Mutating a minibinder against a Sphingomonadaceae NUDIX hydrolase

Target, a NUDIX hydrolase or one domain of it: MQQVGALPYRIGPDGDVEVLLITSRGSGRWIIPKGNPIKGLKAHQVAAREAFEEAGISGNPSIRSLGRFYSVKQRAGQPEAETEITVYPLLVTEQFQDWPERPQRKRRWLSPIAASHLVEDAGLKRILQIFHLTVET

Starting binder, 66 residues: LLEAYKELLAKGYLKEARRVRLLMFIRSQIAAAEADDDVDDDNIASMKQIYEKQVAQIEAFLKRIQ

The two are predicted to dock like this:
Amino acid sequence: MQQVGALPYRIGPDGDVEVLLITSRGSGRWIIPKGNPIKGLKAHQVAAREAFEEAGISGNPSIRSLGRFYSVKQRAGQPEAETEITVYPLLVTEQFQDWPERPQRKRRWLSPIAASHLVEDAGLKRILQIFHLTVET
Amino acid sequence: LLEAYKELLAKGYLKEARRVRLLMFIRSQIAAAEADDDVDDDNIASMKQIYEKQVAQIEAFLKRIQ
Repeated sequence: MQQVGALPYRIGPDGDVEVLLITSRGSGRWIIPKGNPIKGLKAHQVAAREAFEEAGISGNPSIRSLGRFYSVKQRAGQPEAETEITVYPLLVTEQFQDWPERPQRKRRWLSPIAASHLVEDAGLKRILQIFHLTVET
Repeated sequence: LLEAYKELLAKGYLKEARRVRLLMFIRSQIAAAEADDDVDDDNIASMKQIYEKQVAQIEAFLKRIQ
């Protein structure tokens, strides 16, 4: 399975780069906004749509991905499903107080390194470390 | 921008240097968007506005610390 993810980022109050994480709806694990491809939309456009739907932010998605990672879903009574997620950085310009999935999601701004420690998925940790190296060093 | 980054690092202004590093990344994203076959003028203009505002702030900072 293939999905598209957004890595929302901003210049934080102290001038440092921050990224936005959200909680997954089921297990409450820290992840990035993500969803299925949409015919007729470019992947970076899908990433921006998912960022609004799930995290309540809008901005400027990069047309070039940062990379891909694999996530494994386990559901009761179903085989393991492996999903490949292509990640697009998204420069956040607006954060909304109300959004479609607000009742089901928490969101949190963190440095890329702190975010890498908070997420459980090893592939997502690697993506966050790459972002840190790209924009902070 | 690269010379500004190096100067800020050398003078110990680490926050400002990291901001310049991020601006270099944003500039590269603007360039990629401008080169795309399917140009999104509004998206490009929005990124440029953020980029130019931040660059102006860095330039003003550099003048203050001569």

The binder met the target mainly through its second and third helices. On helix 2, Leu22, Phe25 and Ile26 covered a hydrophobic patch that included target Tyr9, Ile11, Val17 and Val135. Binder Arg18 and Arg21 made polar contacts on one side, while the far end of the helix and the following loop faced target Lys42, Ser62, Ile63 and Arg64. Helix 3 lay across target Asn60, Leu91 and Ile11.

All structures and changes in binding were predicted by computation, and none was confirmed by measurement. Each step mutated the baseline, the best binder up to that point.

1. Carrying Met47 to Ile and Ile50 to Val, the binder was predicted to be greatly impaired, and the starting design remained the baseline. These helix 3 residues had rested on target Asn60 and Leu91, respectively, but the variant could not be placed reliably on the target. Both replacements had less reach, which may have loosened the packing.

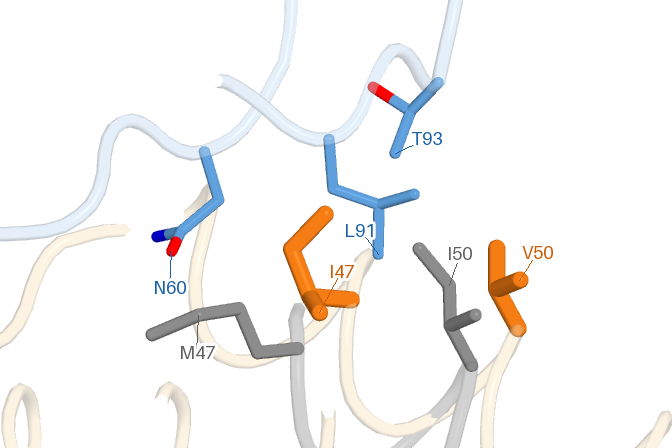
Met47 to Ile and Ile50 to Val near target Asn60, Leu91 and Thr93, with old side chains gray, new ones orange and target residues blue. Dashes in these pictures mark polar contacts in a single prediction; only those that persist from model to model count as bonds in the text.

2. For the variant with Ala32 to Gly and Met47 to Asn, predicted binding deteriorated sharply, and the baseline stood. Ala32 had touched target Ile63 and Arg64, and Met47 target Asn60; now no dependable complex emerged. Glycine tends to destabilize helices, and asparagine is shorter and more polar than methionine, so either could have contributed.

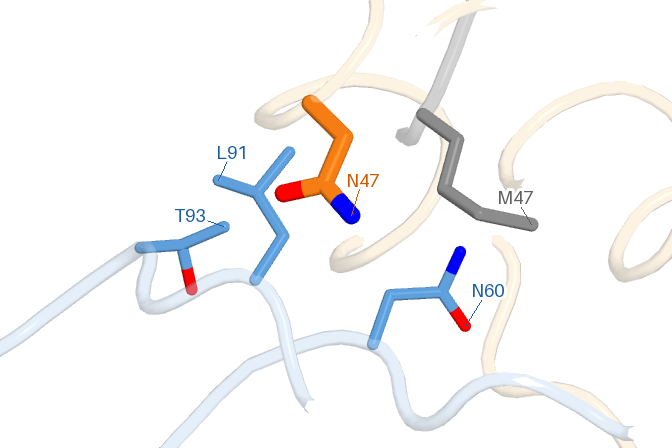
Met47 to Asn near target Asn60, Leu91 and Thr93.

3. Gln29 to Asp and Asp36 to Ser left a stronger predicted binder, which became the baseline. On helix 2, Asp29 kept the hydrogen bond to target Ser62 and added a salt bridge to target Arg64, which also bonded to binder Ser28. In the loop, Ser36 gave up a salt bridge to target Lys42. Negative charge was perhaps more useful opposite the arginine, although neither mutation was tested alone.

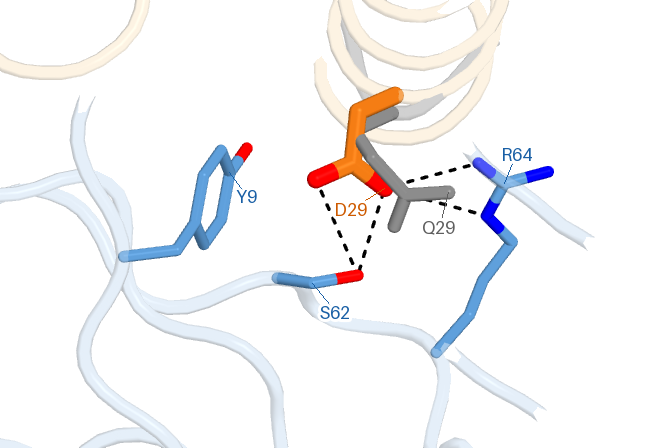
Gln29 to Asp near target Tyr9, Ser62 and Arg64.

4. Asn43 to Arg and Gln54 to Leu were assessed next. The predicted verdict was a loss, and both were dropped. On helix 3, Arg43 lay against target Asn60 and Pro61, where asparagine had only grazed the former, and Leu54 kept the contact with target Ile11. However, binder Asp38 and Val39 lost contacts with target His44 and Ile63, suggesting a disturbed loop.

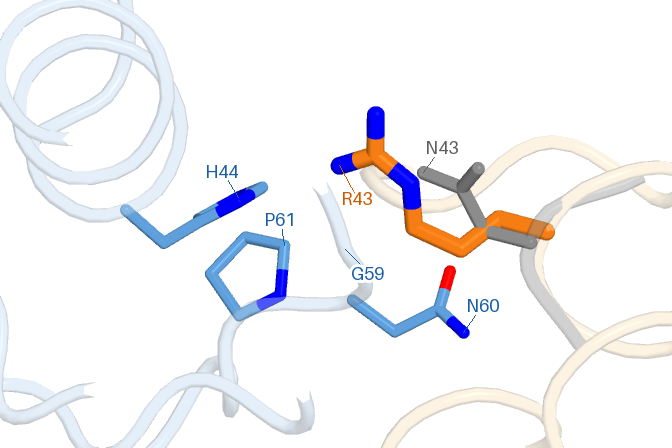
Asn43 to Arg near target His44, Asn60 and Pro61.

5. With Arg19 to Leu and Ala32 to Tyr, computed binding trailed far behind the baseline, which was retained. On helix 2, Leu19 settled against target Ile11, and Tyr32 added target Ile63 to alanine's contact with target Arg64. Yet binder Arg21 and Leu22 lost hydrogen bonds to the backbone of target Thr134 and Val135. The bulky ring may have shifted the helix.

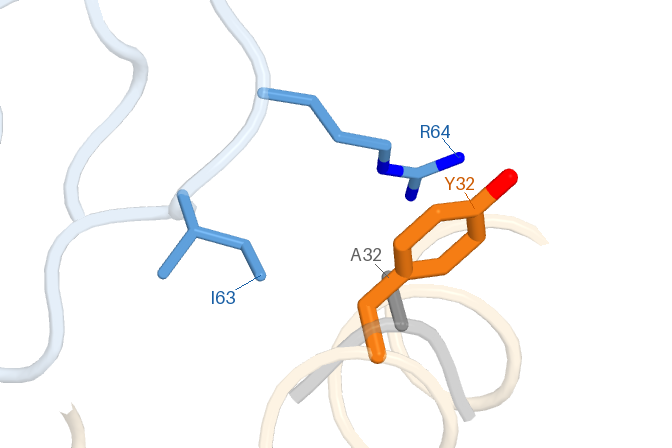
Ala32 to Tyr beside target Ile63 and Arg64.

6. Carrying Leu22 to Gln and Ile50 to Gln, the binder was severely impaired in predicted binding and was discarded. Leu22 had nestled among target Tyr9, Ile11, Val17 and Val135, and Ile50 against target Leu91. The variant found no convincing position, plausibly because polar amides are costly to bury against hydrophobic surfaces.

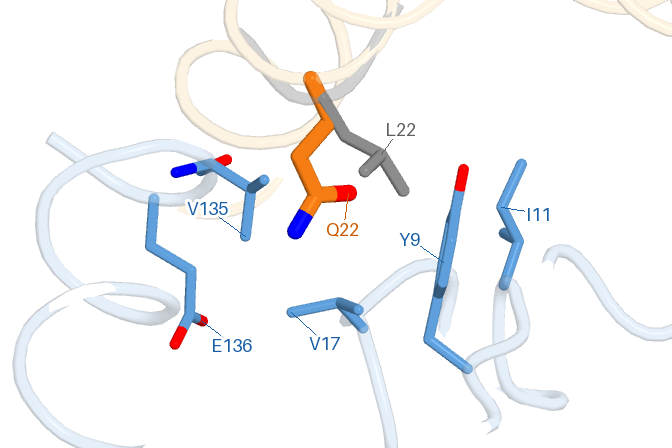
Leu22 to Gln, overlaid on the baseline pose, near target Tyr9, Ile11, Val17 and Val135.

7. For Arg19 to Leu with Ala32 to Leu, modelled binding deteriorated, so neither was kept. The new side chains reached the same target residues as in step 5, and binder Arg21 again lost its bond to target Thr134. Binder Arg18 also lost its salt bridge to target Asp16. Since both steps shared Leu19, the smaller loss here suggested that position 32 tolerated leucine better than tyrosine.

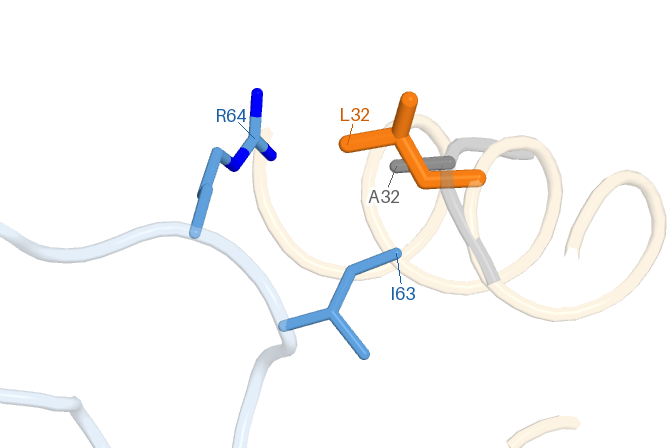
Ala32 to Leu beside target Ile63 and Arg64.

8. Arg21 to Trp and Met47 to His left a much weaker predicted binder, and the baseline held. Arg21 had hydrogen-bonded to the backbone of target Thr134 and Thr137, while Met47 had leaned on target Asn60. The variant's placement was uncertain. A rigid indole probably could not reproduce arginine's bonds, though the histidine may also have done harm.

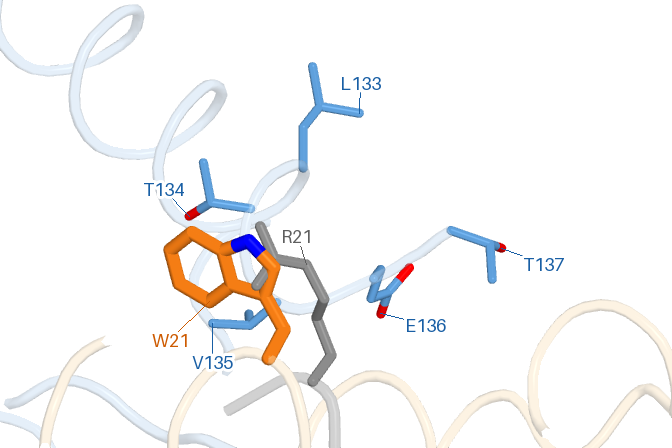
Arg21 to Trp near target Leu133 through Thr137.

9. For Leu22 to Val and Ser46 to Thr, the computed verdict was a loss, and the pair was set aside. The shorter Val22 retained target Ile11, Val17 and Val135 but no longer reached target Tyr9. On helix 3, Thr46 touched target Thr93 in place of serine's hydrogen bond to target Asn60. Either missing interaction could have explained the decline.

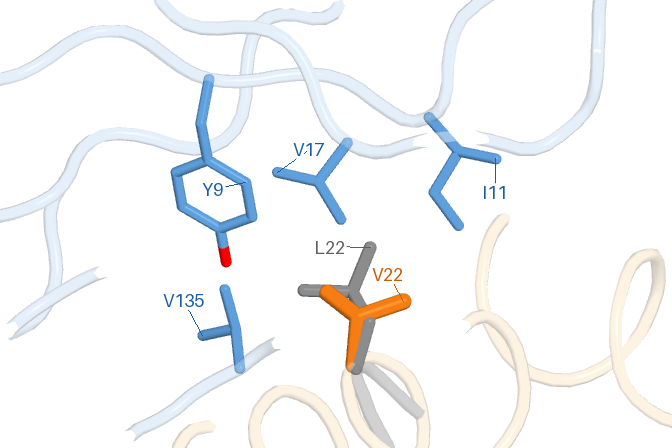
Leu22 to Val among target Tyr9, Ile11, Val17 and Val135.

10. With Asn43 to Ser and Gln54 to His, predicted binding surpassed that of the baseline, and both were carried forward. Local contacts did not explain the gain: position 43 still only brushed target Asn60, and position 54 still rested on target Ile11. Elsewhere, binder Lys15 gained packing against target Gly15 and Asp16, and binder Arg18 a salt bridge to target Glu136, while some contacts around target Val135 disappeared.

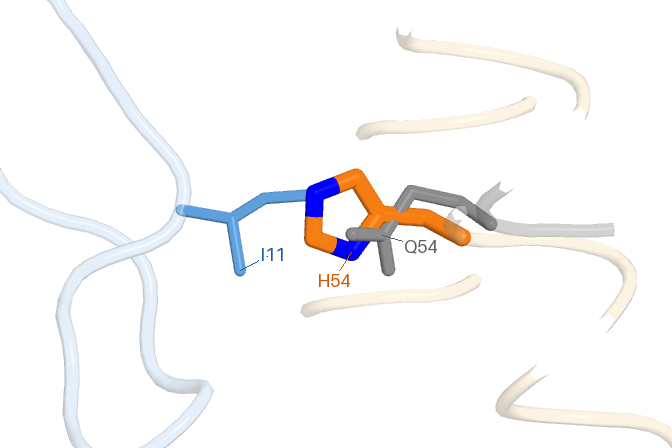
Gln54 to His beside target Ile11.

11. Carrying Arg18 to Leu and Leu23 to Arg, the binder was expected to bind far less well and was not retained. Arg18 had formed salt bridges with target Asp16 and Glu136, whereas Leu23, also on helix 2, had scarcely reached target Ile11. No reliable complex was obtained. Removing the charge between the target's acids was a likely cause, though adding one beside the hydrophobic patch may also have mattered.

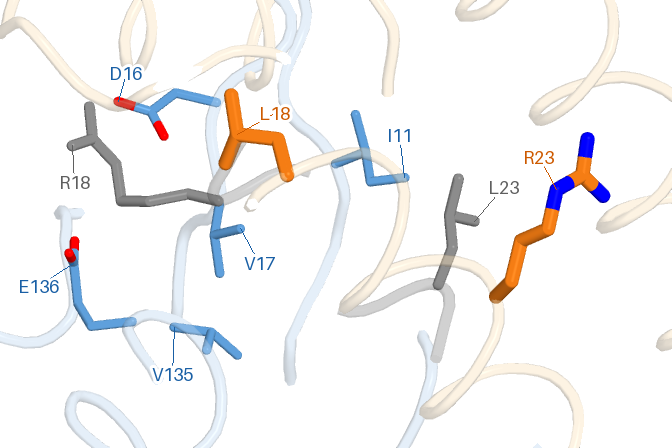
Arg18 to Leu and Leu23 to Arg, overlaid on the baseline pose, near target Ile11, Asp16 and Glu136.

12. For Leu22 to His with His54 to Gln, predicted binding deteriorated greatly, leaving the baseline in place. His22 lost leucine's contacts with target Tyr9, Ile11 and Val135, instead touching target His132 and bonding to the backbone of target Phe131. Gln54 still met target Ile11. The polar ring seemed ill suited to the patch, but the reversion at 54 also undid part of step 10.

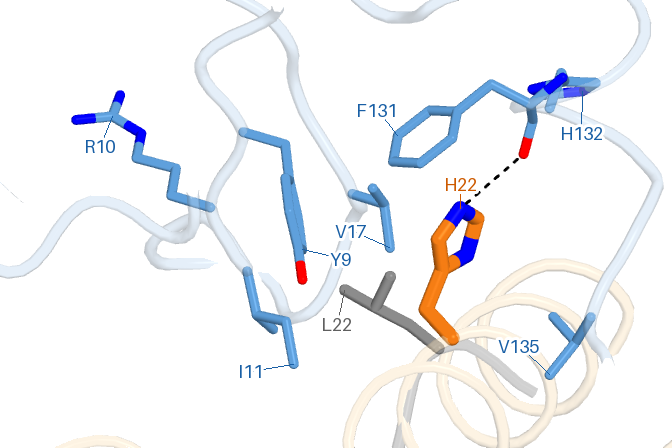
Leu22 to His near target Tyr9, Val17, Phe131 and His132.

13. Ile26 to Phe and Ala32 to Lys left a far weaker binder in the prediction, and both were rejected. Ile26 had fitted against target Tyr9 and Leu91, and Ala32 against target Ile63 and Arg64. The variant had no well-defined binding mode. Phenylalanine may have crowded the patch, and lysine may have been repelled by the target arginine.

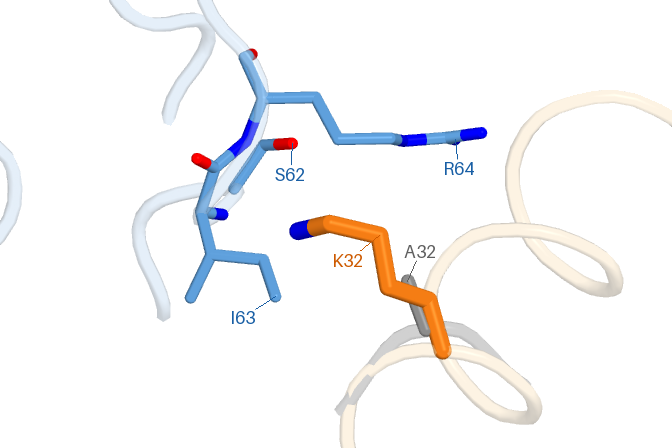
Ala32 to Lys, overlaid on the baseline pose, near target Ser62, Ile63 and Arg64.

14. Lys15 to Arg and Leu23 to Val were assessed together. The predicted verdict was a loss, and the baseline stayed. On helix 2, Arg15 formed a salt bridge with target Asp16 but surrendered lysine's hydrogen bond to the backbone of target Asp14. Position 23 remained marginal, while binder Arg19 lost its bond to target Gly15 and binder Ile26 left target Tyr9. The new charge pair apparently did not repay these losses.

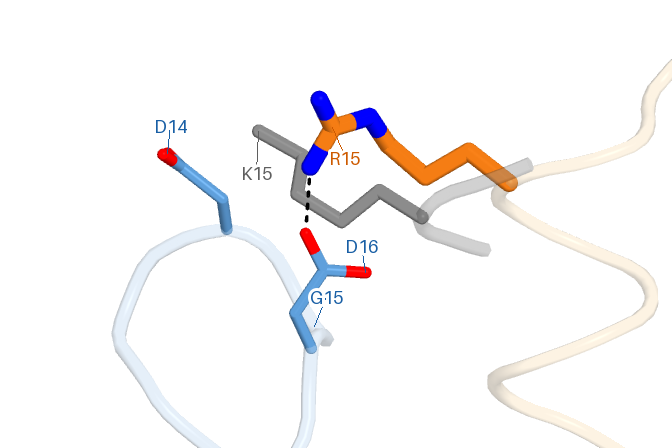
Lys15 to Arg near target Asp14, Gly15 and Asp16.

15. With Tyr5 to Arg and Lys6 to Arg, computed binding surpassed that of the baseline, and the variant replaced it. On helix 1, Arg5 hydrogen-bonded to the backbone of target Glu136, just as tyrosine had, and position 6 made no lasting target contact before or after. The contacts thus gave no explanation, although extra positive charge near that glutamate might have helped.

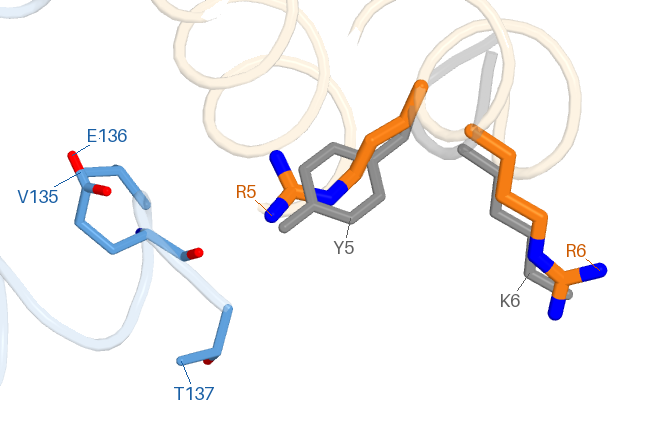
Tyr5 to Arg and Lys6 to Arg, with target Val135, Glu136 and Thr137.

16. Carrying Phe25 to Tyr and Asp29 to Asn, the binder was about unchanged in predicted binding, so the baseline was kept. Tyr25 held target Tyr9 and Thr134 while exchanging target Pro89 for Phe131 and Val135. Asn29 still bonded to target Ser62 and replaced the salt bridge to target Arg64 with a hydrogen bond. Both conservative mutations may have been tolerated, or their effects may have cancelled.

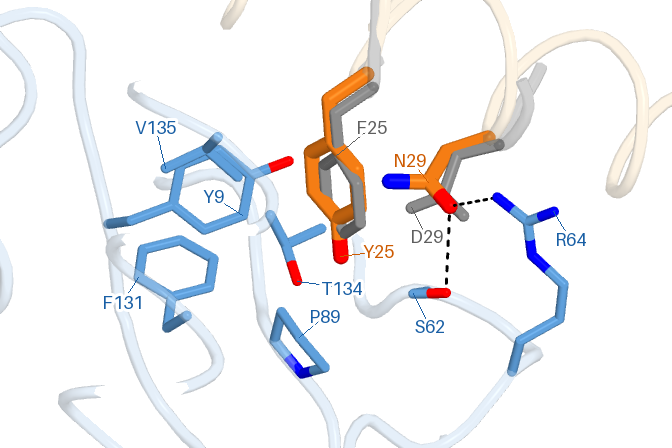
Phe25 to Tyr and Asp29 to Asn near target Tyr9, Ser62, Arg64 and Phe131.

17. For Asp29 to Ser with His54 to Met, modelled binding deteriorated steeply, and neither was adopted. Ser29 only skimmed target Ser62 and Arg64, losing aspartate's hydrogen bond and salt bridge, whereas Met54 preserved the contact with target Ile11. Serine was probably too short, although the lost salt bridge between binder Arg18 and target Glu136 may also have counted.

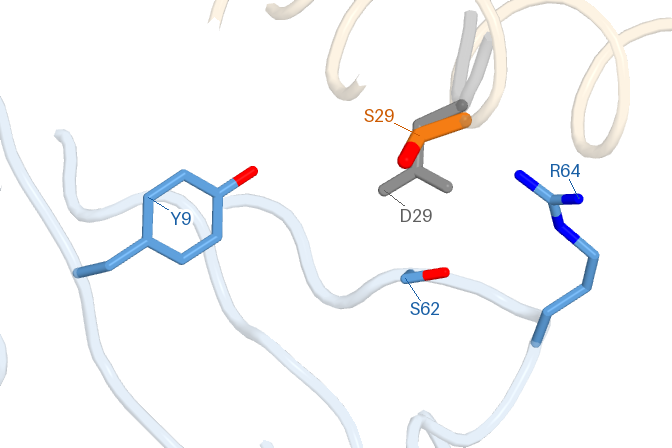
Asp29 to Ser near target Tyr9, Ser62 and Arg64.

18. Lys15 to Gly and Leu22 to Tyr left a much weaker predicted binder, which was discarded. Gly15 gave up nearly all of lysine's contact with target Asp14 through Asp16. Tyr22 abandoned target Tyr9, Ile11 and Val135 for target Phe131, His132 and Leu133. Binder Arg18, Arg19 and Arg21 also lost polar contacts, suggesting that the helix had moved, perhaps to accommodate the ring.

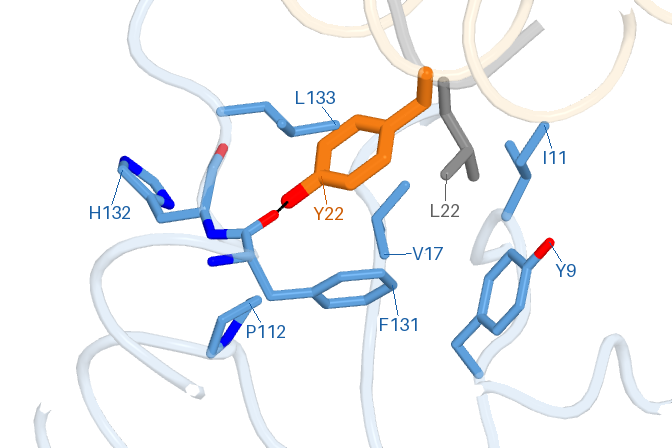
Leu22 to Tyr near target Val17, Phe131, His132 and Leu133.

The best design came from step 15: LLEARRELLAKGYLKEARRVRLLMFIRSDIAAAEASDDVDDDSIASMKQIYEKHVAQIEAFLKRIQ

It combined Tyr5 to Arg, Lys6 to Arg, Gln29 to Asp, Asp36 to Ser, Asn43 to Ser and Gln54 to His. Its interface was modelled with confidence, and it was predicted to bind far better than the starting design.

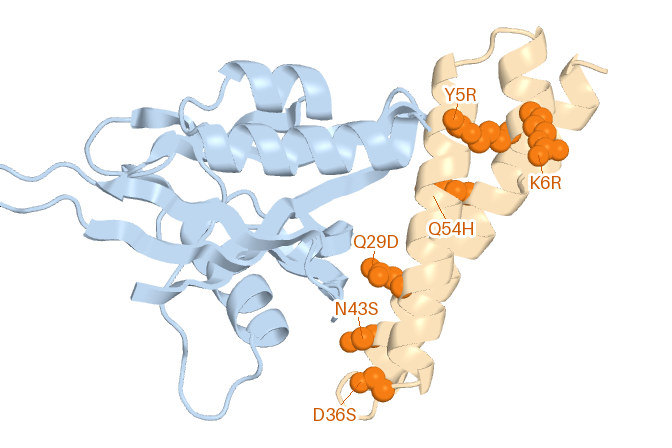
The final complex, with the target pale blue, the binder pale orange and side chains that differ from the start as orange spheres.

Because mutations came in pairs, the preferences of single positions remained inferences. At the centre, the predictions favored hydrophobic packing around target Tyr9, Ile11 and Leu91, supplied by binder Leu22, an aromatic ring at 25, and isoleucines at 26 and 50. On helix 3, they favored keeping Ser46 and Met47 against target Asn60, with His54 against target Ile11.

At the edges, they favored complementary polar groups: binder Lys15 and Arg18 toward the target's acidic residues, Arg5 and Arg21 toward its C-terminal backbone, and aspartate, or possibly asparagine, at 29 toward target Ser62 and Arg64. They disfavored variants with shorter, polar or aromatic replacements for binder Leu22, variants that exchanged binder Ala32 for glycine or a large side chain, and new local packing gained at the expense of polar contacts elsewhere.